Student: The target is the bacterial ribosomal processing cysteine protease Prp, with this sequence: MLEIRILDKKDAICVRAEGHTGYAEEGKDIVCAGVSALLQTLLMWLAEEYGDRLEVEKRKGFLQVTFPAEEKSRFVFSVFLKGLREIERIYSKHLDIKEVKNDV

The starting minibinder is: GRRRAAALDEADRRRLARFLLIAFRQLQREARENPEDAEPYLEMLRILRGVMRAVMPPEEMERVDREFEEFEREMRRRIAAEEAAQ

Computed backbone of the complex, before any changes:
């Protein structure tokens, strides 16, 4: 299972992806490939838009990114999240997405 | 959801289009290399096209849609041929 956790802190959004989709062997896992395509594209856009305001932590089986939350970044993120939710709906045993709003 | 005009400017749309097309073409290549398992790839490509449609310029998206329709017919023809050969 790959777990994606989204923490919305009014001025910033933190996305954490942890684990493995486990749909098929490494290199043949289409669920992993689809999720990676969406997340990598989002990260490339965020890096170009925000530069050093983007916080990224990446290691084997773990990705965490924190970016400024504003009208443009929220719109872009919502489009990619919709794609990720469609993958989750079809492959619910391999991808789990939870959104958490931080109201302290 | 409901959206008034959280529109991306043209430069943003072009950057996202470039990255999404790279990902799209990579998945198409993988589908061609695995014709007997092409259905999961076609499904994933449909999801990716939904994301592309939300951010890409309309004229570029029309080209992607036409190319994908032809690609899908090709892949479904291969799937059908594989099943008939059993």
């Amino acid at each position: 299972m790959l777990e994606i956790r989204i923490l919305d802190k009014k001025d910033a959004i933190c996305v954490r992806a942890e684990g493995h989709t486990g749909y098929a062997e490494e290199g043949k896992d289409i669920v992993c490939a689809g999720v990676s395509a969406l997340l990598q594209t989002l990260l490339m856009w965020l890096a170009e838009e925000y530069g050093d305001r983007l916080e990224v932590e990446k290691r084997k089986g773990f990705l965490q990114v924190t970016f400024p939350a504003e009208e443009k970044s929220r719109f872009v993120f919502s489009v990619f999240l919709k794609g990720l939710r469609e993958i989750e709906r079809i492959y619910s045993k391999h991808l789990d997405i939870k959104e958490v709003k931080n109201d302290v | 959801g409901r959206r008034r005009a959280a529109a991306l400017d043209e430069a943003d749309r072009r950057r996202l289009a470039r990255f999404l097309l790279i990902a799209f073409r990579q998945l198409q290549r993988e589908a061609r290399e695995n014709p007997e398992d092409a259905e999961p790839y076609l499904e994933m490509l449909r999801i990716l096209r939904g994301v592309m449609r939300a951010v890409m310029p309309p004229e570029e998206m029309e080209r992607v849609d036409r190319e994908f329709e032809e690609f899908e017919r090709e892949m479904r023809r291969r799937i059908a041929a594989e099943e008939a050969a059993q």

All structures and binding outcomes here are predictions, with no measured affinities behind them.

What does D12Y/M44Q do to the binder?

Tutor: That candidate is predicted to bind far worse. In the binder's first helix, Asp12 forms a salt bridge with target Lys72; tyrosine gives that up to lie against Trp45, Lys72, Phe75 and Val76, while binder Leu8 and Leu16 lose some packing. In the second helix, Gln44 keeps methionine's contacts with target Ile30 and Ile87 but loses Gly34 and Tyr91. Either change could be responsible.

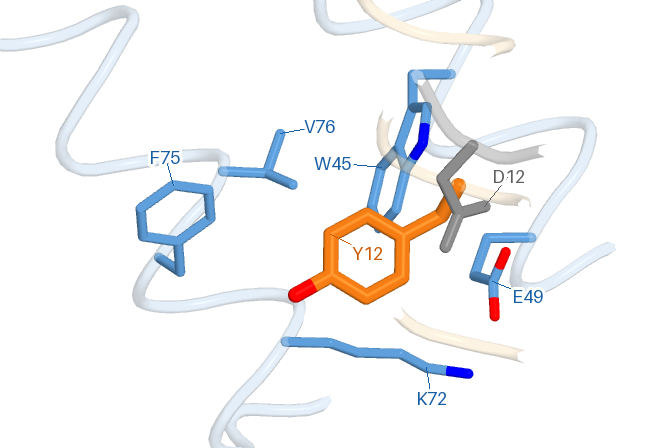
D12Y beside target Trp45, Glu49, Lys72, Phe75 and Val76, with the old side chain gray, the new one orange and target residues blue. Only one of the repeated predictions is pictured each time, with dashes for its possible hydrogen bonds; only those that persist from model to model count as bonds in the text.

Student: What about L16Q, in the first helix?

Tutor: Predicted binding is far worse, and the binder has no reliable placement. Leu16 rests against target Trp45 and Phe80, so a polar amide probably suits this greasy patch poorly.

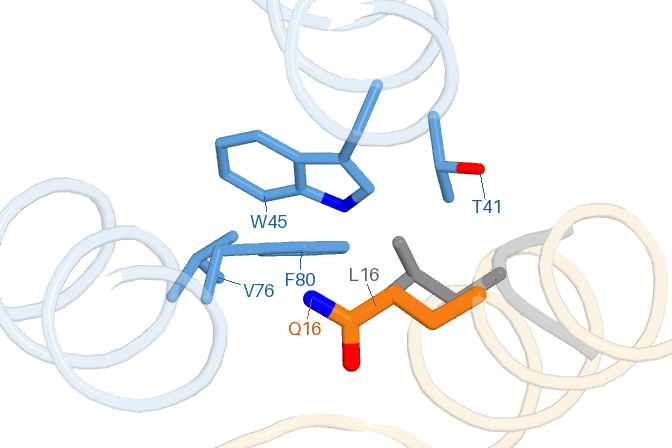
L16Q with target Thr41, Trp45, Val76 and Phe80.

Student: And I47V, in the second helix?

Tutor: It is predicted to bind about as well as the starting design, and is not kept. Valine is one carbon shorter but still reaches target Gly83, Glu86 and Ile87.

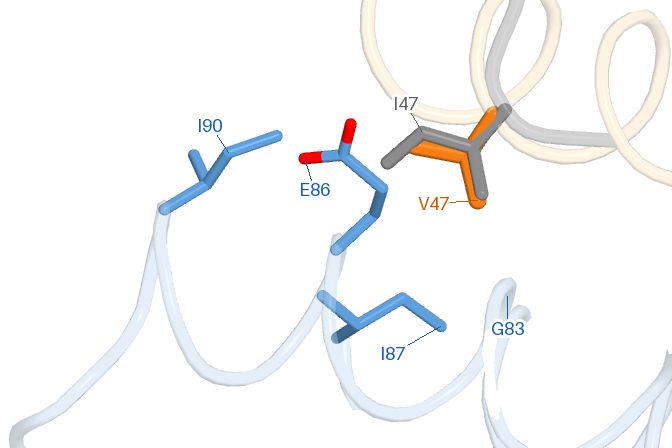
I47V with target Gly83, Glu86, Ile87 and Ile90.

Student: How does A6L/A7V fare, in the loop before the first helix?

Tutor: It is predicted to bind better and becomes the best design so far. Ala7 has no lasting contact, whereas valine nestles against target Glu71, Lys72 and Phe75. Leu6 loses alanine's faint contact with Glu71, and binder Glu43 loses its hydrogen bond to target Tyr91. The added packing at position 7 is the likely explanation, though neither change appears alone.

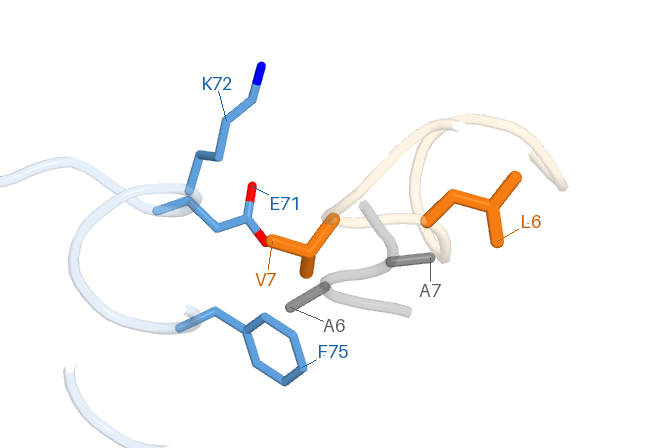
A6L/A7V with target Glu71, Lys72 and Phe75.

Student: With those carried forward, what does D12Y/I47Y give?

Tutor: A candidate predicted to bind far worse, with no dependable docking position. Tyrosine cannot reproduce Asp12's salt bridge to target Lys72, and at position 47 its ring may crowd the helix surface around target Gly83. Both explanations are tentative without a trustworthy structure.

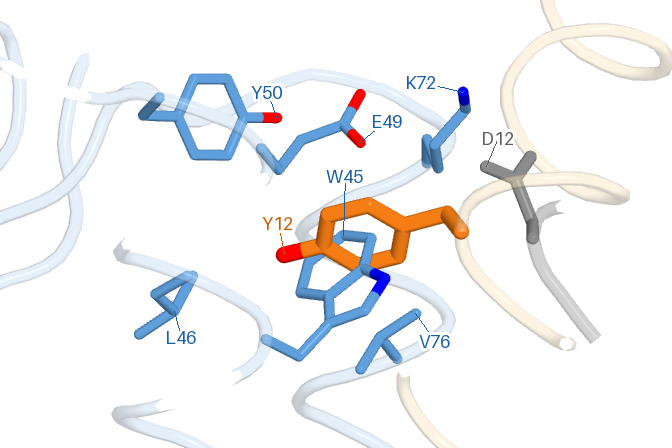
D12Y, overlaid on the earlier design's pose, with target Trp45, Leu46, Glu49, Tyr50, Lys72 and Val76.

Student: What happens with L8F/L20I?

Tutor: The pair is predicted to bind far worse. In the loop, Phe8 keeps target Phe75 and trades Lys72 for Val76, while neighboring Val7 loses Phe75. In the first helix, Leu20 sits firmly on target Thr41 and Phe80, which isoleucine only grazes. Side-chain shape seems to matter, since both replacements remain hydrophobic.

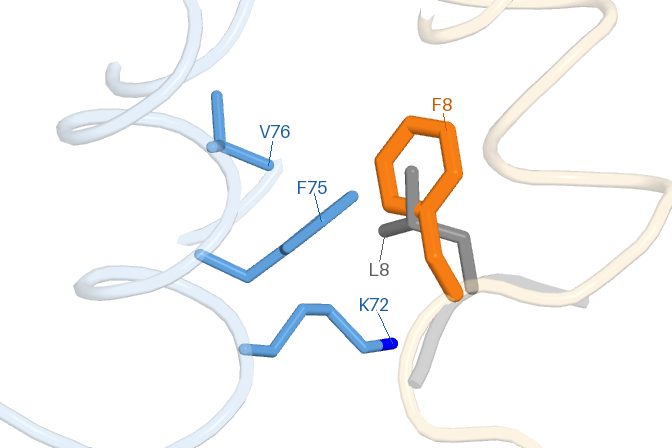
L8F with target Lys72, Phe75 and Val76.

Student: And D12E/R15K, both in the first helix?

Tutor: This one is predicted to bind worse. Glu12 retains the salt bridge to target Lys72 and remains near the like-charged Glu49. Arg15 pairs with both target Glu48 and Glu49, but lysine pairs only with Glu48. That lost bridge might contribute, as might the longer acid at 12.

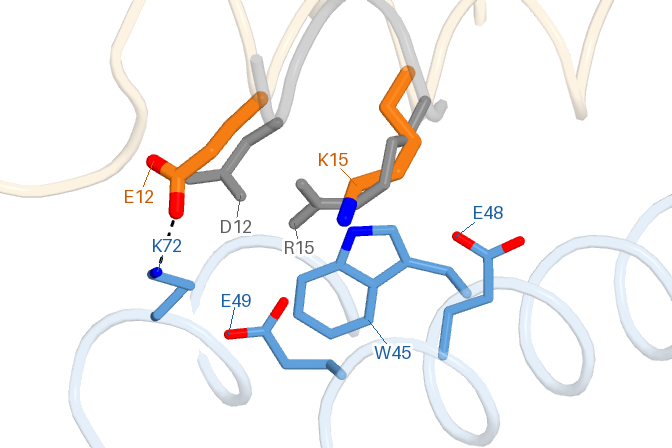
D12E/R15K with target Trp45, Glu48, Glu49 and Lys72.

Student: How about F19S/E43M, one change in each helix?

Tutor: Binding is predicted to be worse. Phe19 covers target Thr41, Met44, Trp45 and Glu48, whereas little serine just brushes the first two. Met43 touches target Ile90 as glutamate does, and binder Val51 loses target Val79. I suspect the lost coverage at 19, but the pair cannot establish that.

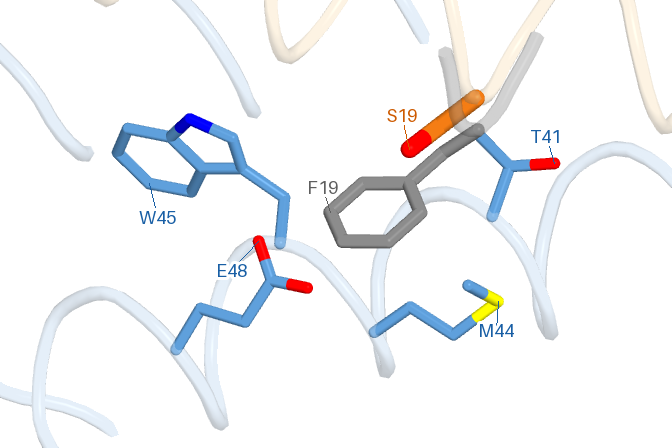
F19S with target Thr41, Met44, Trp45 and Glu48.

Student: What does L16Y/A23R do in the first helix?

Tutor: It is predicted to bind far worse. Tyr16 keeps leucine's contacts with target Trp45 and Val76 but loses Phe80. Arg23 stays against target Ala37 and adds a hydrogen bond to Gln40, yet binder Val7 loses all its packing. The larger side chains may shift the helix and pull the loop away.

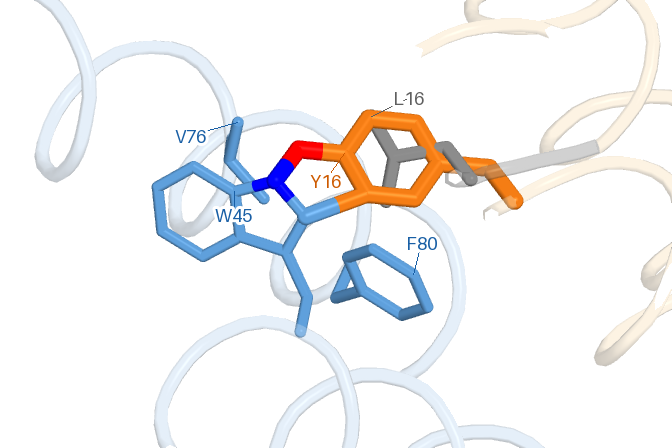
L16Y with target Trp45, Val76 and Phe80.

Student: And R18Y/P40W?

Tutor: Far worse binding is predicted. Arg18, in the first helix, has only a glancing contact with target Glu48, and tyrosine has no persistent one. In the second helix, Trp40 keeps proline's contact with target Ile30 and adds Tyr91. The contacts don't explain so large a drop.

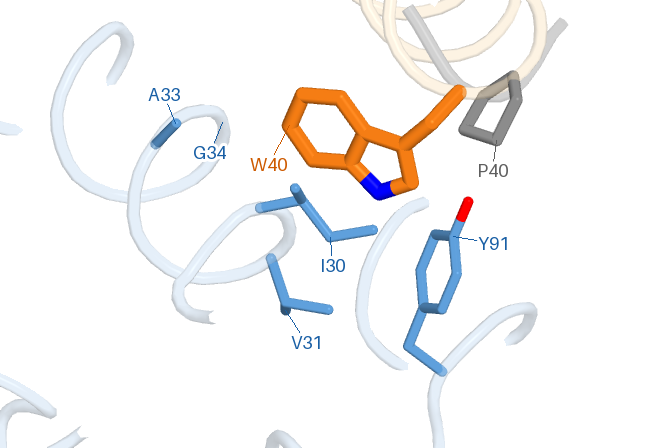
P40W with target Ile30, Val31, Ala33, Gly34 and Tyr91.

Student: What comes of L16Y/L20M?

Tutor: This candidate is predicted to bind far worse. Both new side chains keep the leucines' partners: target Trp45, Val76 and Phe80 for position 16, Thr41 and Phe80 for 20. However, binder Val7 loses target Glu71, and binder Leu8 and Asp12 no longer pack against Lys72. Both candidates with Tyr16 loosen the loop, suggesting an awkward fit, though each carries another change.

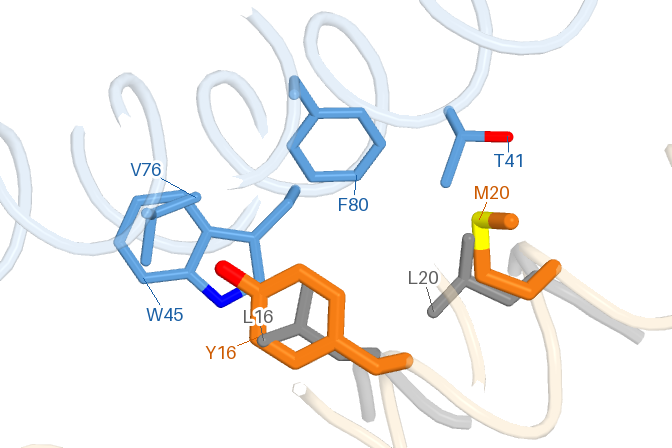
L16Y/L20M with target Thr41, Trp45, Val76 and Phe80.

Student: What about F19L?

Tutor: It is predicted to bind better, making it the best design so far. Leucine keeps target Met44 and Trp45 while giving up the ring's contacts with Thr41 and Glu48. Perhaps it fits more comfortably while still covering the hydrophobic part, which serine could not. The contacts alone don't account for the gain.

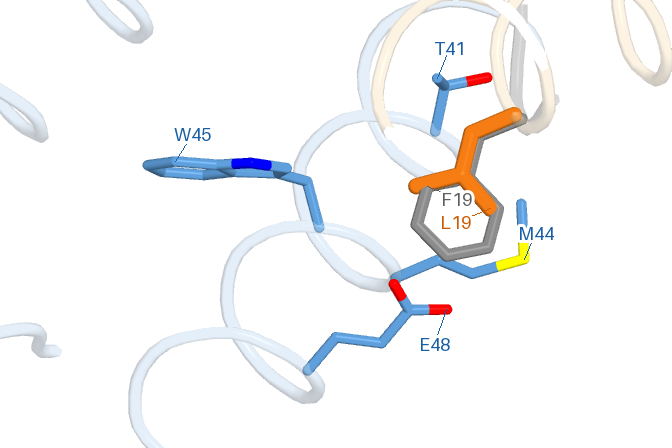
F19L with target Thr41, Met44, Trp45 and Glu48.

Student: With Leu19 in place, how does D12W do?

Tutor: Predicted binding is about the same, so Asp12 stays. Tryptophan gives up the salt bridge but lies against target Trp45, Lys72, Phe75 and Val76, with a hydrogen bond to Trp45 involving the backbone. Binder Val7 and Leu8 lose contacts, so gains and losses may cancel. Evidently a bulky ring can be tolerated here.

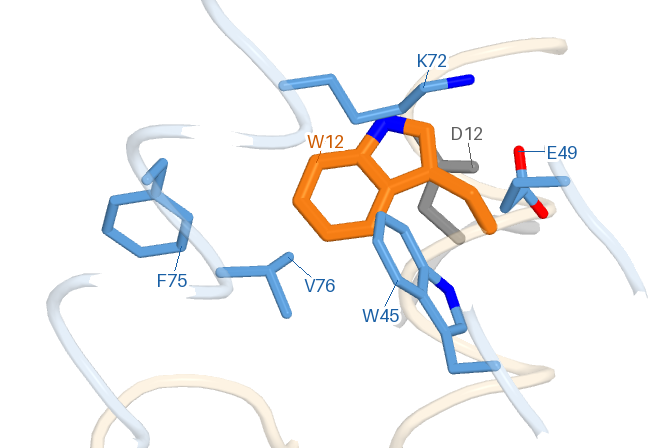
D12W with target Trp45, Glu49, Lys72, Phe75 and Val76.

Student: And M44Q by itself?

Tutor: The prediction hardly moves, and binder Met44 stays. Glutamine holds on to target Gly34 and Ile87 while losing Ile30 and Tyr91. This casts suspicion on D12Y in the first candidate, although the surrounding design now differs.

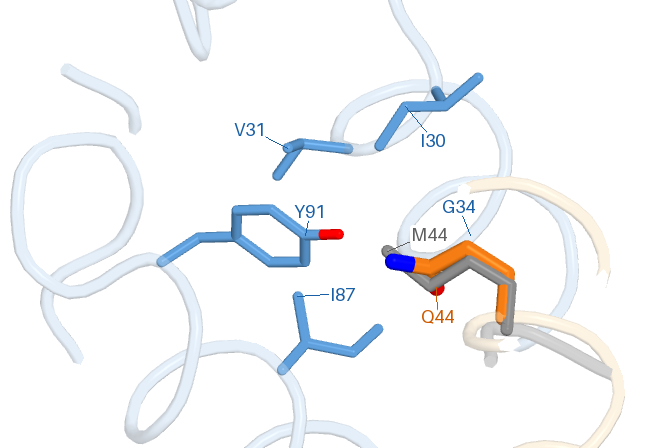
M44Q with target Ile30, Val31, Gly34, Ile87 and Tyr91.

Student: What does A23S bring?

Tutor: It is predicted to bind about equally well and is not carried forward. Alanine only skims target Ala37 and Thr41; serine hydrogen-bonds to Thr41 and the backbone of Ala37. Those bonds may simply repay the cost of taking a hydroxyl out of water.

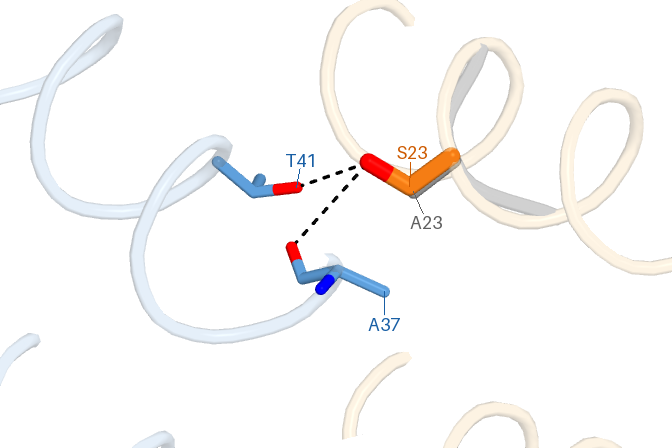
A23S with target Ala37 and Thr41.

Student: How does D12K compare?

Tutor: It is predicted to bind worse. Aspartate pairs with target Lys72 while sitting near Glu49. Lysine reverses this, bridging to Glu49 but placing a positive charge near Lys72. Of the two charge arrangements, aspartate's seems to suit the site better.

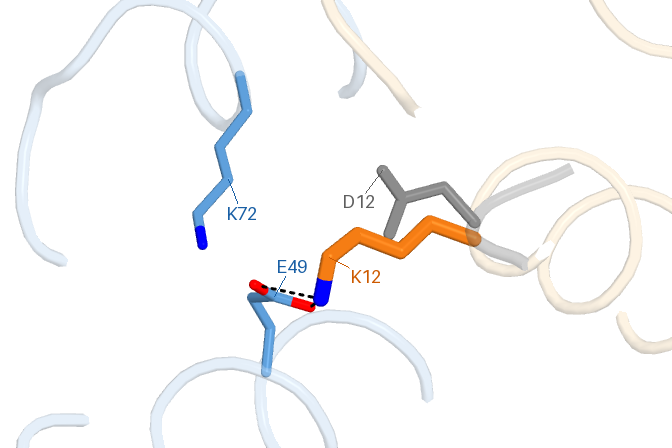
D12K with target Glu49 and Lys72.

Student: And R15K on its own?

Tutor: It makes no real difference to predicted binding, so Arg15 remains. Lysine bridges to target Glu49 alone and lies against Trp45 and Glu48. One bridge appears sufficient, which points toward D12E in the earlier pair, though that design still had Phe19.

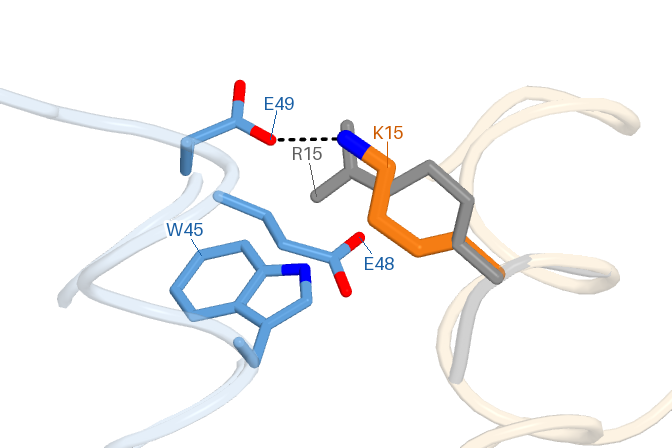
R15K with target Trp45, Glu48 and Glu49.

Student: What about P35V/P40G?

Tutor: That candidate is predicted to bind better and takes over as the best design so far. Position 35, in the loop between the helices, makes no stable target contact before or after. Gly40 has only a faint contact with target Ile30, where proline packs, and binder Met44 loses Ile30 too. Removing two prolines might let the backbone settle differently, but the contacts offer no explanation.

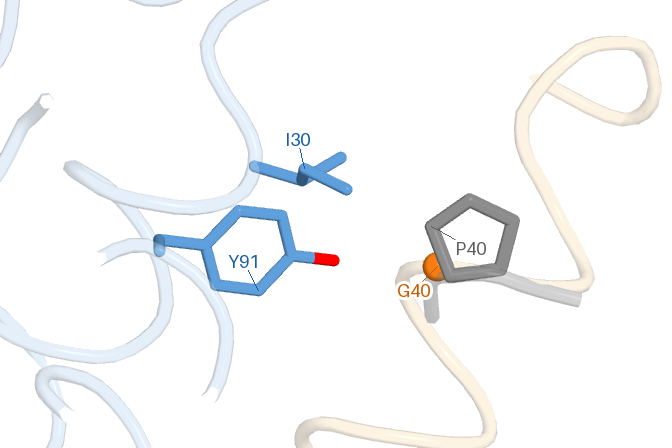
P40G with target Ile30 and Tyr91.

Student: Which design comes out best overall?

Tutor: The one combining A6L/A7V, F19L and P35V/P40G. It is predicted to bind far better than the starting design, with a confidently modelled interface. Its sequence is: GRRRALVLDEADRRRLARLLLIAFRQLQREARENVEDAEGYLEMLRILRGVMRAVMPPEEMERVDREFEEFEREMRRRIAAEEAAQ

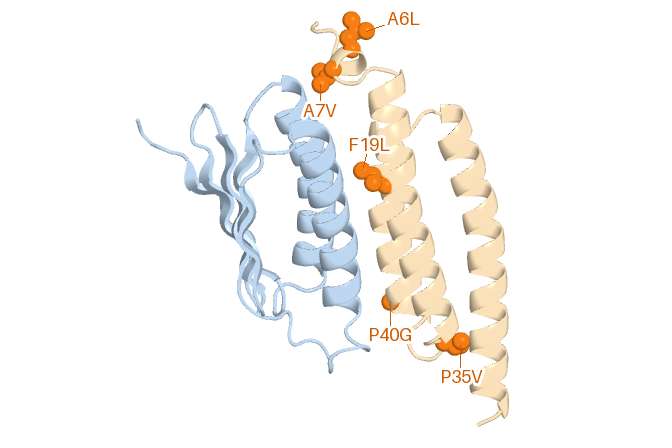
The final complex, with the target pale blue, the binder pale orange and side chains that differ from the start as orange spheres.

Student: So what does this target want from a binder?

Tutor: The predictions favor medium-sized aliphatic side chains along its helices. Binder Leu16, Leu19 and Leu20 cover target Thr41, Met44, Trp45, Val76 and Phe80, while binder Val7 and Leu8 extend the packing to target Glu71, Lys72 and Phe75. On the second helix, binder Met44, Ile47 and Val51 meet target Gly34, Val79, Phe80, Gly83 and Ile87, with glutamine tolerated at 44 and valine at 47.

Among charged residues, they favor aspartate at binder position 12, facing target Lys72, and arginine or lysine at 15, facing Glu49. Replacing the binder's prolines at 35 and 40 with valine and glycine is favored as a pair.

The clearest things to avoid are glutamine at binder position 16 and lysine at 12. Aromatic rings at 8, 16, 18, 40 or 47, tyrosine at 12, serine at 19 and replacements for Leu20 are also suspect, though only from paired changes. Extra contacts or hydrogen bonds do not by themselves improve predicted binding.